Scientist: The target is a coiled-coil domain-containing protein from Planktothrix sp., with this sequence: QSKQNQINTLNSQLNKANYDIKELHAQKNVLSQKINCLNQDINQKQAEINQLTRQLIQYSNMRIAEGKYIGNIKEKNSRYHFNPKCPDWKMLVAEYVLRLDDSPNRNIVSSNNSRIFIKHHLKKCKNCSQLN

The starting nanobody, numbered sequentially along its chain, is: QVQLVETGGGLVQAGGSLRLSCVASGGIVNLISMGWFRQAPGKERDFVAGILAGSTELYYQDSVKGRFTISRDNAKNTVYLQMNSLKPEDTAVYYCKANWIADVRTGRIASVWGRGTLVTVSS

Backbone model:
């Protein structure tokens, strides 16, 4: 083998390596720009999610006792309530919101139809009628 | 997964005080409600106190009103129950409860109970 043939081979390999390095740097730069854009999109979407989540929490709290009436149908001799100023109404709503994952047959019921409370022998709260 | 861990239970004489803590180990984003329940032997788990995320009001069962105080430290994902003027009828296992929005796109709600901490009030 002549030394000149070895030198020619090494130079060819070096030129290819230098070309490959340049191509990899170009690819790295493109990917870096894409990563920056995606991070900006993620941040914007996260801010939108946070805003919608705050609205959903506020709406969910308002909707928890959407029925006109609320009462504990398993509590013997209890009453059902309909005035948000009533302390018992407030306490029932709080417990209802804390037990959102209870079984399909919840003890505390919120309904627009008072018949469910009457069927369970609950009487209308007198305090709710007096508060205005 | 979110886990609730209650601490601060124990044996105390009537008239004494205890402070319960409930730490959410997985962190809770989009909390709806958090509160305390208690279960005496042979009884159902009864509401004690609660906080609703969309309200500044604090909610208490009538039998504990004026004696117990619920509070929350948002920075620590912790809810506290300060129990003063304890009575033997306050003896129970106290459970922390949390509810939150797990998926904002569907509105799916997730819930968890804590393991409970025993409070014994001797006469």

Colleague: All structures and binding outcomes here are predictions, with no measured affinities behind them.

Scientist: Give a verdict on V104I with I109L: tighter, looser, or the same binding?

Colleague: About the same, as predicted. Both sit in the binder's CDR3. V104 only grazes the target's T53, while the larger isoleucine rests against T53 and L56. Leucine at 109, however, gives up most of the contact with target L100, and the binder's S33 loses a hydrogen bond to the backbone of target V97. Gains and losses may cancel, and the starting design remains the baseline.

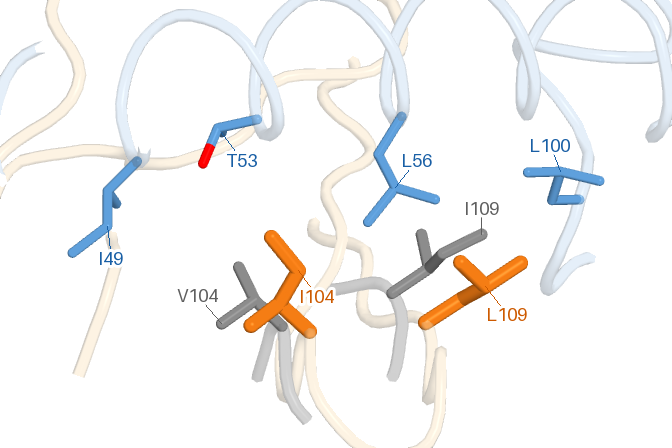
V104I and I109L near target T53, L56 and L100, with old side chains gray, new ones orange and target residues blue. Each close-up shows one of several predicted models, with close polar atoms joined by dashes; some don't hold up in repeat predictions, and the text doesn't count them.

Scientist: What does Y59T do to the binder's affinity for the target?

Colleague: It lowers the predicted affinity sharply. In CDR2, the tyrosine lies against K90 and A94 on a target helix. With threonine, no reliable binding pose emerges. A short, branched side chain probably cannot cover that surface as a flat ring does.

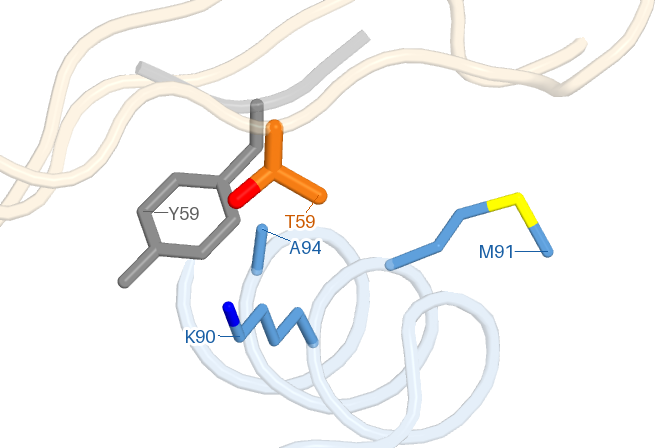
Y59T beside target K90, M91 and A94.

Scientist: How does Y59R alter the interaction between binder and target?

Colleague: The modelled interaction is greatly diminished, and again the binder has no dependable placement. Arginine has ample length, but it replaces the ring with a flexible chain and could bring positive charge close to the target's K90.

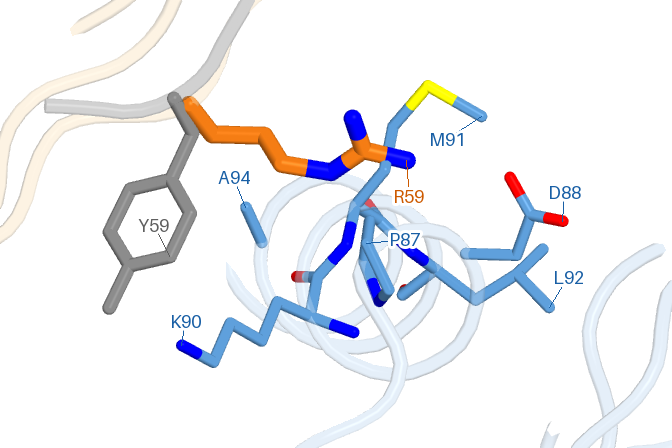
Y59R, laid onto the baseline's pose, near target D88, K90, M91 and A94.

Scientist: Is binding tighter, looser, or the same with N99V?

Colleague: Much the same in the prediction. This CDR3 asparagine hydrogen-bonds to the backbone of target V97 and L98 and touches L100. Valine cannot make those bonds, but it packs against L98, and the binder's S111 gains a hydrogen bond to target D101. The new contacts may compensate, so the asparagine's bonds look replaceable. The baseline stays.

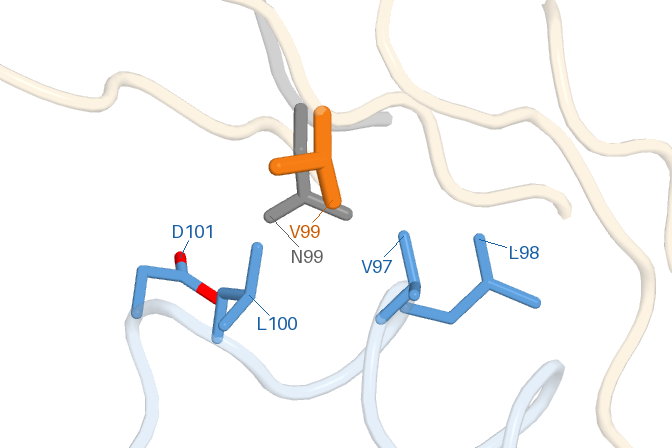
N99V among target V97, L98, L100 and D101.

Scientist: What do K97R and S111R together do to affinity?

Colleague: They lower the expected affinity. Both are in CDR3, where K97 forms a salt bridge with target D101 and a hydrogen bond to the backbone of target L98, while S111 sits against D101. Arginines might seem suited to an aspartate, yet the resulting pose is uncertain. Two bulky, positive groups may crowd this spot, though neither change can be blamed individually.

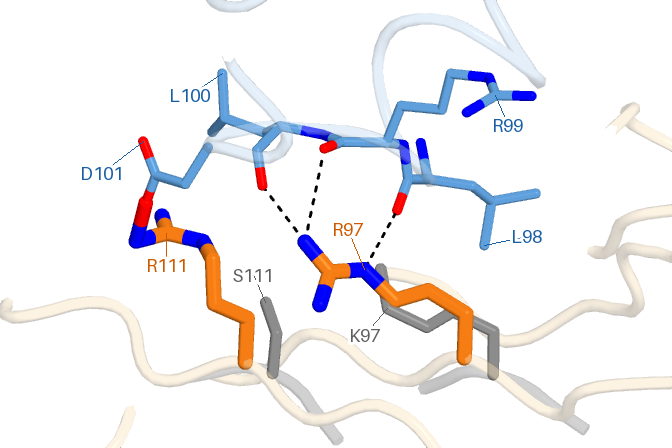
K97R and S111R near target L98, R99, L100 and D101.

Scientist: How does the interaction respond to N30W with N99W?

Colleague: It is predicted to be much weaker. N30, in CDR1, originally touches target T53, and N99 reaches the backbone of target V97 and L98. With two tryptophans, no convincing complex forms in the model. Position 99 accepts the compact valine, so excess bulk is a plausible cause, but the trouble could lie at either site.

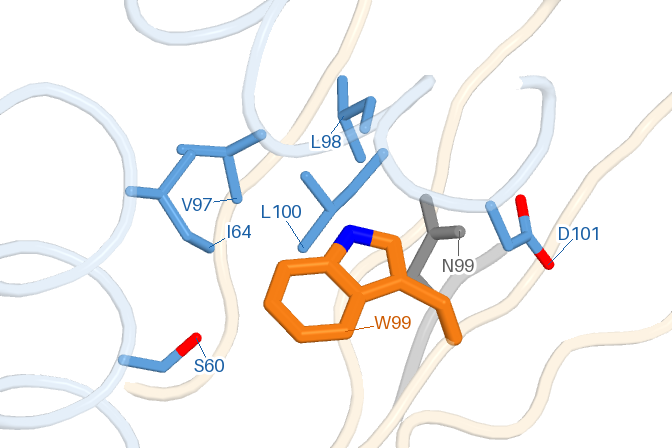
N99W near target V97, L98, L100 and D101.

Scientist: What is the verdict on V104I alone?

Colleague: Predicted binding is about the same. Isoleucine turns a faint touch on target T53 into closer packing, with nothing else shifting. So even without I109L, a little more hydrophobic contact here brings no clear benefit, and the change is not kept.

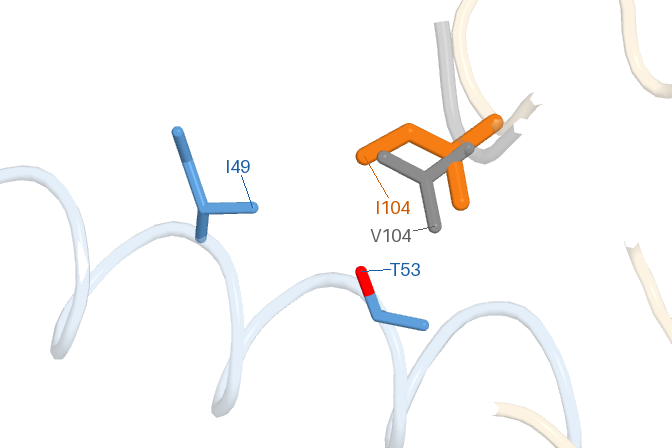
V104I beside target I49 and T53.

Scientist: What does Y59D do to affinity?

Colleague: The computed affinity drops steeply. The packing against target K90 and A94 gives way to an unresolved pose. Aspartate could in principle pair with the lysine, but it is short and costly to shield from water. With neutral, positive and negative replacements all faring poorly, the missing ring seems a better explanation than charge.

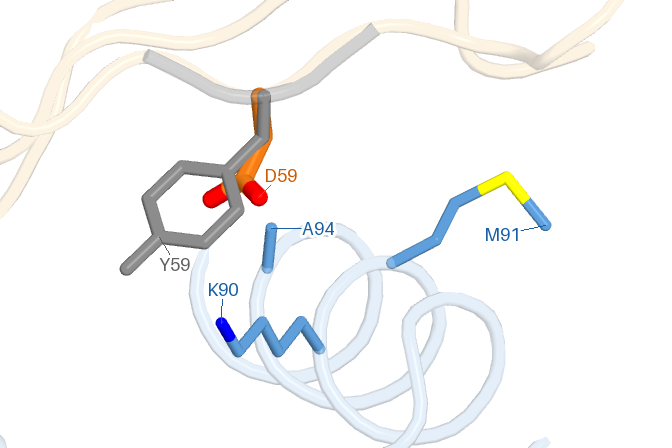
Y59D, laid onto the baseline's pose, near target K90, M91 and A94.

Scientist: How does I101Y alter the interaction?

Colleague: It leaves the predicted strength essentially unaltered. In CDR3, isoleucine contacts L56 and I57 on a target helix, whereas tyrosine contacts I57 and S60. The binder's N30 also picks up I57. This patch seems to accommodate either an aliphatic or an aromatic side chain, and the baseline keeps isoleucine.

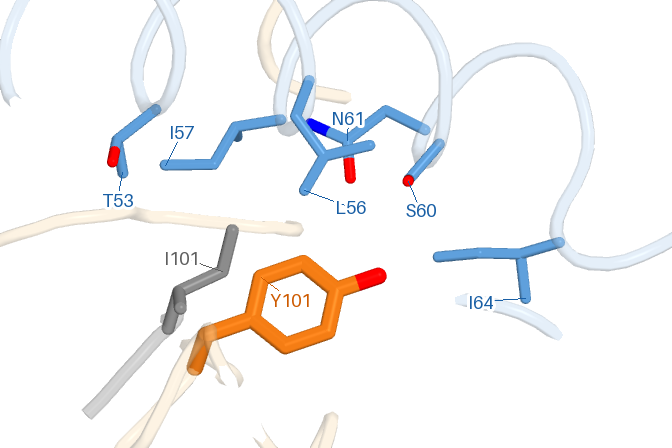
I101Y alongside target L56, I57 and S60.

Scientist: Tighter, looser, or the same for A53F with Y59H?

Colleague: Tighter, by prediction, and the pair becomes the baseline. Both changes are in CDR2. Histidine preserves the packing on target K90 and A94, which fits a preference for a flat ring. Phenylalanine at 53 only brushes target I57 and N61, as alanine did.

Meanwhile the binder's I32 leaves target L100 for I57, and its backbone hydrogen-bonds to N61. The binder's I101 gains target S60, while S33 loses its contacts with target V97. The benefit may come from this reseating against the helix, but neither change can take the credit alone.

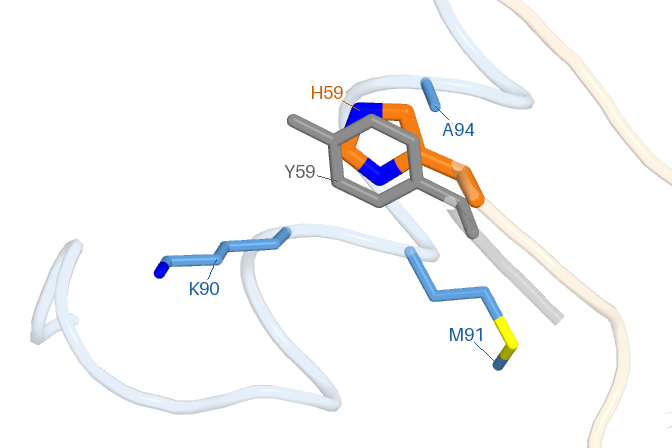
Y59H beside target K90, M91 and A94.

Scientist: What do G35S and K97Y do to affinity?

Colleague: They lower it greatly in the prediction, leaving no trustworthy pose. G35, in CDR1, barely reaches target L98, and serine adds a polar group near that hydrophobic residue. Tyrosine at 97 cannot reproduce the lysine's salt bridge to target D101. Either change, or both, could be responsible.

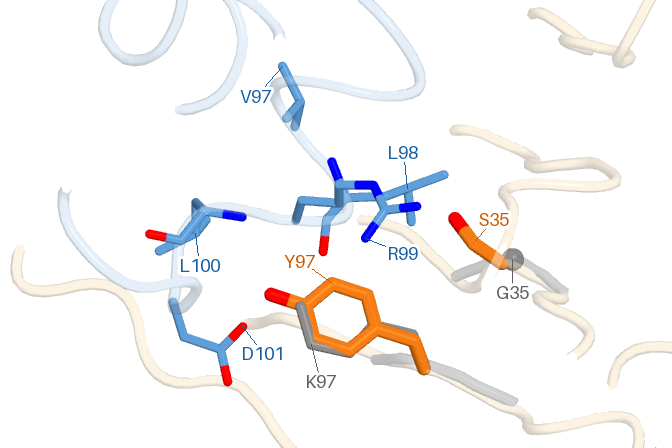
K97Y and G35S, laid onto the baseline's pose, near target V97, L98 and D101.

Scientist: How does N30T affect the interaction?

Colleague: The predicted interaction is enhanced, and N30T joins the baseline. By this stage the CDR1 asparagine hardly touches target T53. Threonine instead packs against target I57, and the binder's I32 gains contact with S60, although N99 loses its contact with target L100. Threonine's methyl group probably suits the hydrophobic isoleucine better than an amide does.

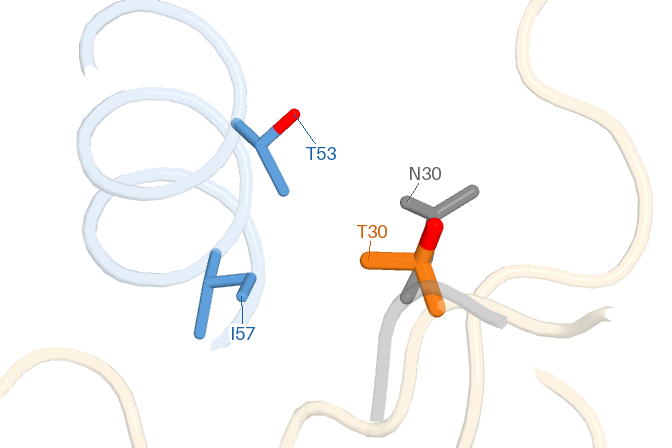
N30T beside target T53 and I57.

Scientist: What is the verdict on F53W with G107L?

Colleague: Far looser, according to the model. F53 in CDR2 skims target I57 and N61, and G107 in CDR3 skims target R63. Enlarging both leaves the binder without a well-defined pose. Light contact need not mean spare room, and glycine may also permit a loop shape that leucine resists. The two effects cannot be separated here.

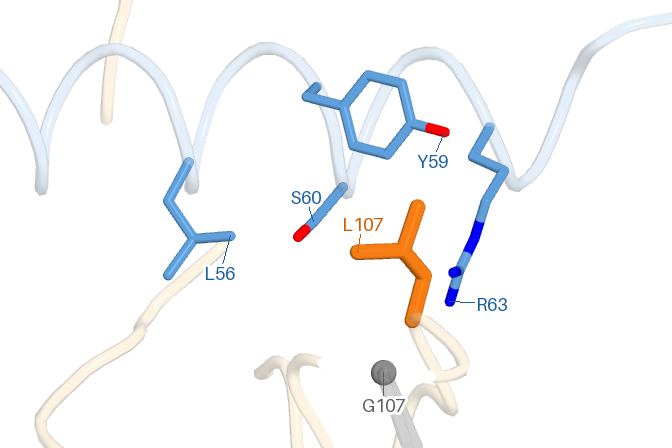
G107L, laid onto the baseline's pose, near target L56, Y59, S60 and R63.

Scientist: What happens to affinity with L52G and G54S?

Colleague: Predicted affinity falls a long way, and the binder adopts a different pose. In CDR2, L52 bridges target N61, A94 and V97, whereas glycine there merely grazes L98. G54 lies lightly against target I57, Q58 and N61, but serine holds no consistent contact. Losing the leucine's hydrophobic bridge is a likely cause, though the serine could contribute.

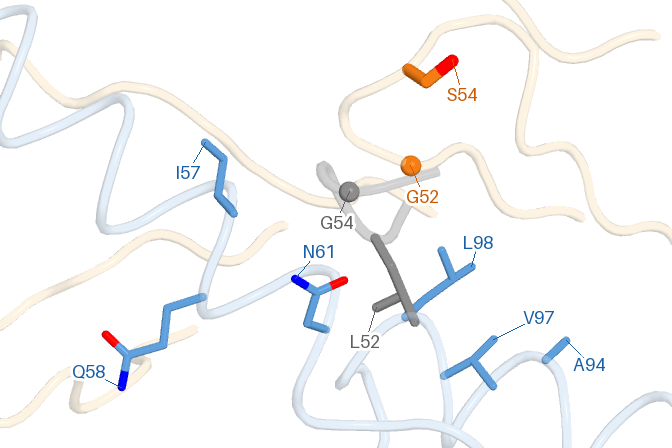
L52G and G54S near target I57, N61, A94, V97 and L98.

Scientist: How does G50A alter the interaction?

Colleague: Its computed strength hardly moves. The added methyl in CDR2 packs against target L98, which glycine scarcely reached. The binder's K97 also gains packing there, but its F47 loses it, and S111 swaps packing for a hydrogen bond with target D101. Contacts seem to be redistributed without net benefit, so glycine stays.

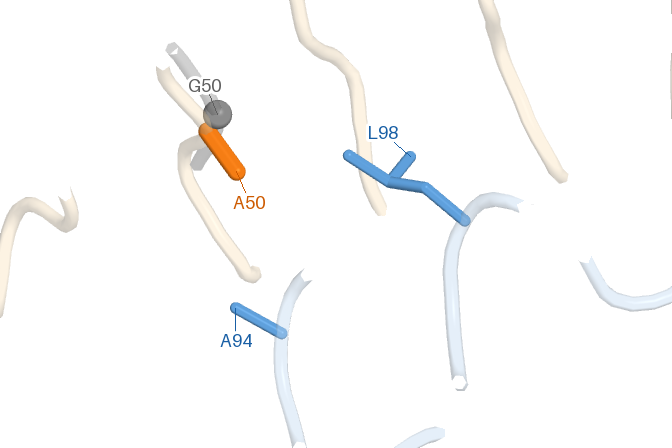
G50A beside target A94 and L98.

Scientist: Tighter, looser, or the same with K97E?

Colleague: Much looser, as modelled, with no credible pose. Glutamate gives up the lysine's salt bridge to target D101 and cannot donate its hydrogen bond to the L98 backbone. It would also put negative charge near D101. As a lone change, this is the clearest evidence that the lysine matters.

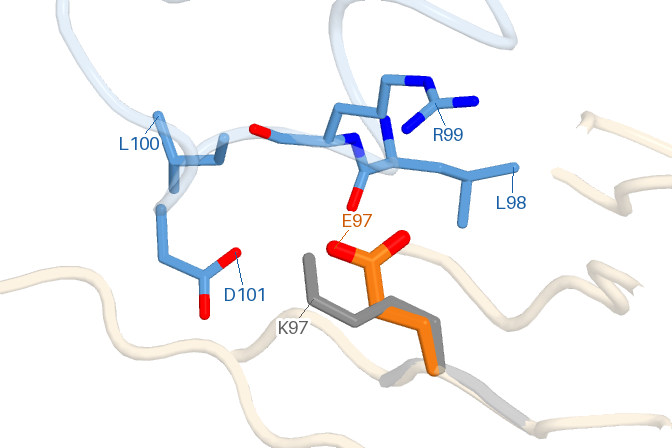
K97E, laid onto the baseline's pose, near target L98, R99, L100 and D101.

Scientist: Which design comes out best overall?

Colleague: The one carrying N30T, A53F and Y59H. It is predicted to bind far better than the start, although its modelled interface is only moderately certain. Its sequence is: QVQLVETGGGLVQAGGSLRLSCVASGGIVTLISMGWFRQAPGKERDFVAGILFGSTELHYQDSVKGRFTISRDNAKNTVYLQMNSLKPEDTAVYYCKANWIADVRTGRIASVWGRGTLVTVSS

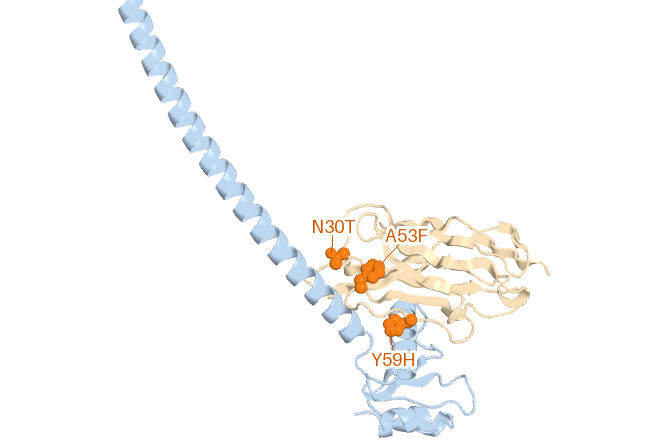
The final complex, with the target pale blue, the binder pale orange and the side chains that differ from the start as orange spheres.

Scientist: So what does this target want from a binder?

Colleague: The predictions favor hydrophobic packing on its helices, backed by a few well-placed polar contacts. Around target K90 to R99, they favor a flat ring at binder position 59, tyrosine or histidine, and probably the leucine at 52. The binder's E57 pairs with target K90, and framework F37 and F47 cover target L98, though those binder positions are untested.

At target D101, they favor lysine at binder position 97. Position 99 accepts asparagine or valine. Along target L56 to N61, they favor threonine at binder position 30, with I32 lying against the helix and isoleucine or tyrosine at 101. F53 belongs to the best design, but its own contribution is unresolved.

They disfavor threonine, arginine or aspartate at binder position 59, and negative charge at 97. Paired bulky substitutions at 30 and 99, 97 and 111, or 53 and 107 also fare poorly, as do G35S with K97Y and L52G with G54S. Small hydrophobic additions at 50 or 104 add contact without improving predicted binding.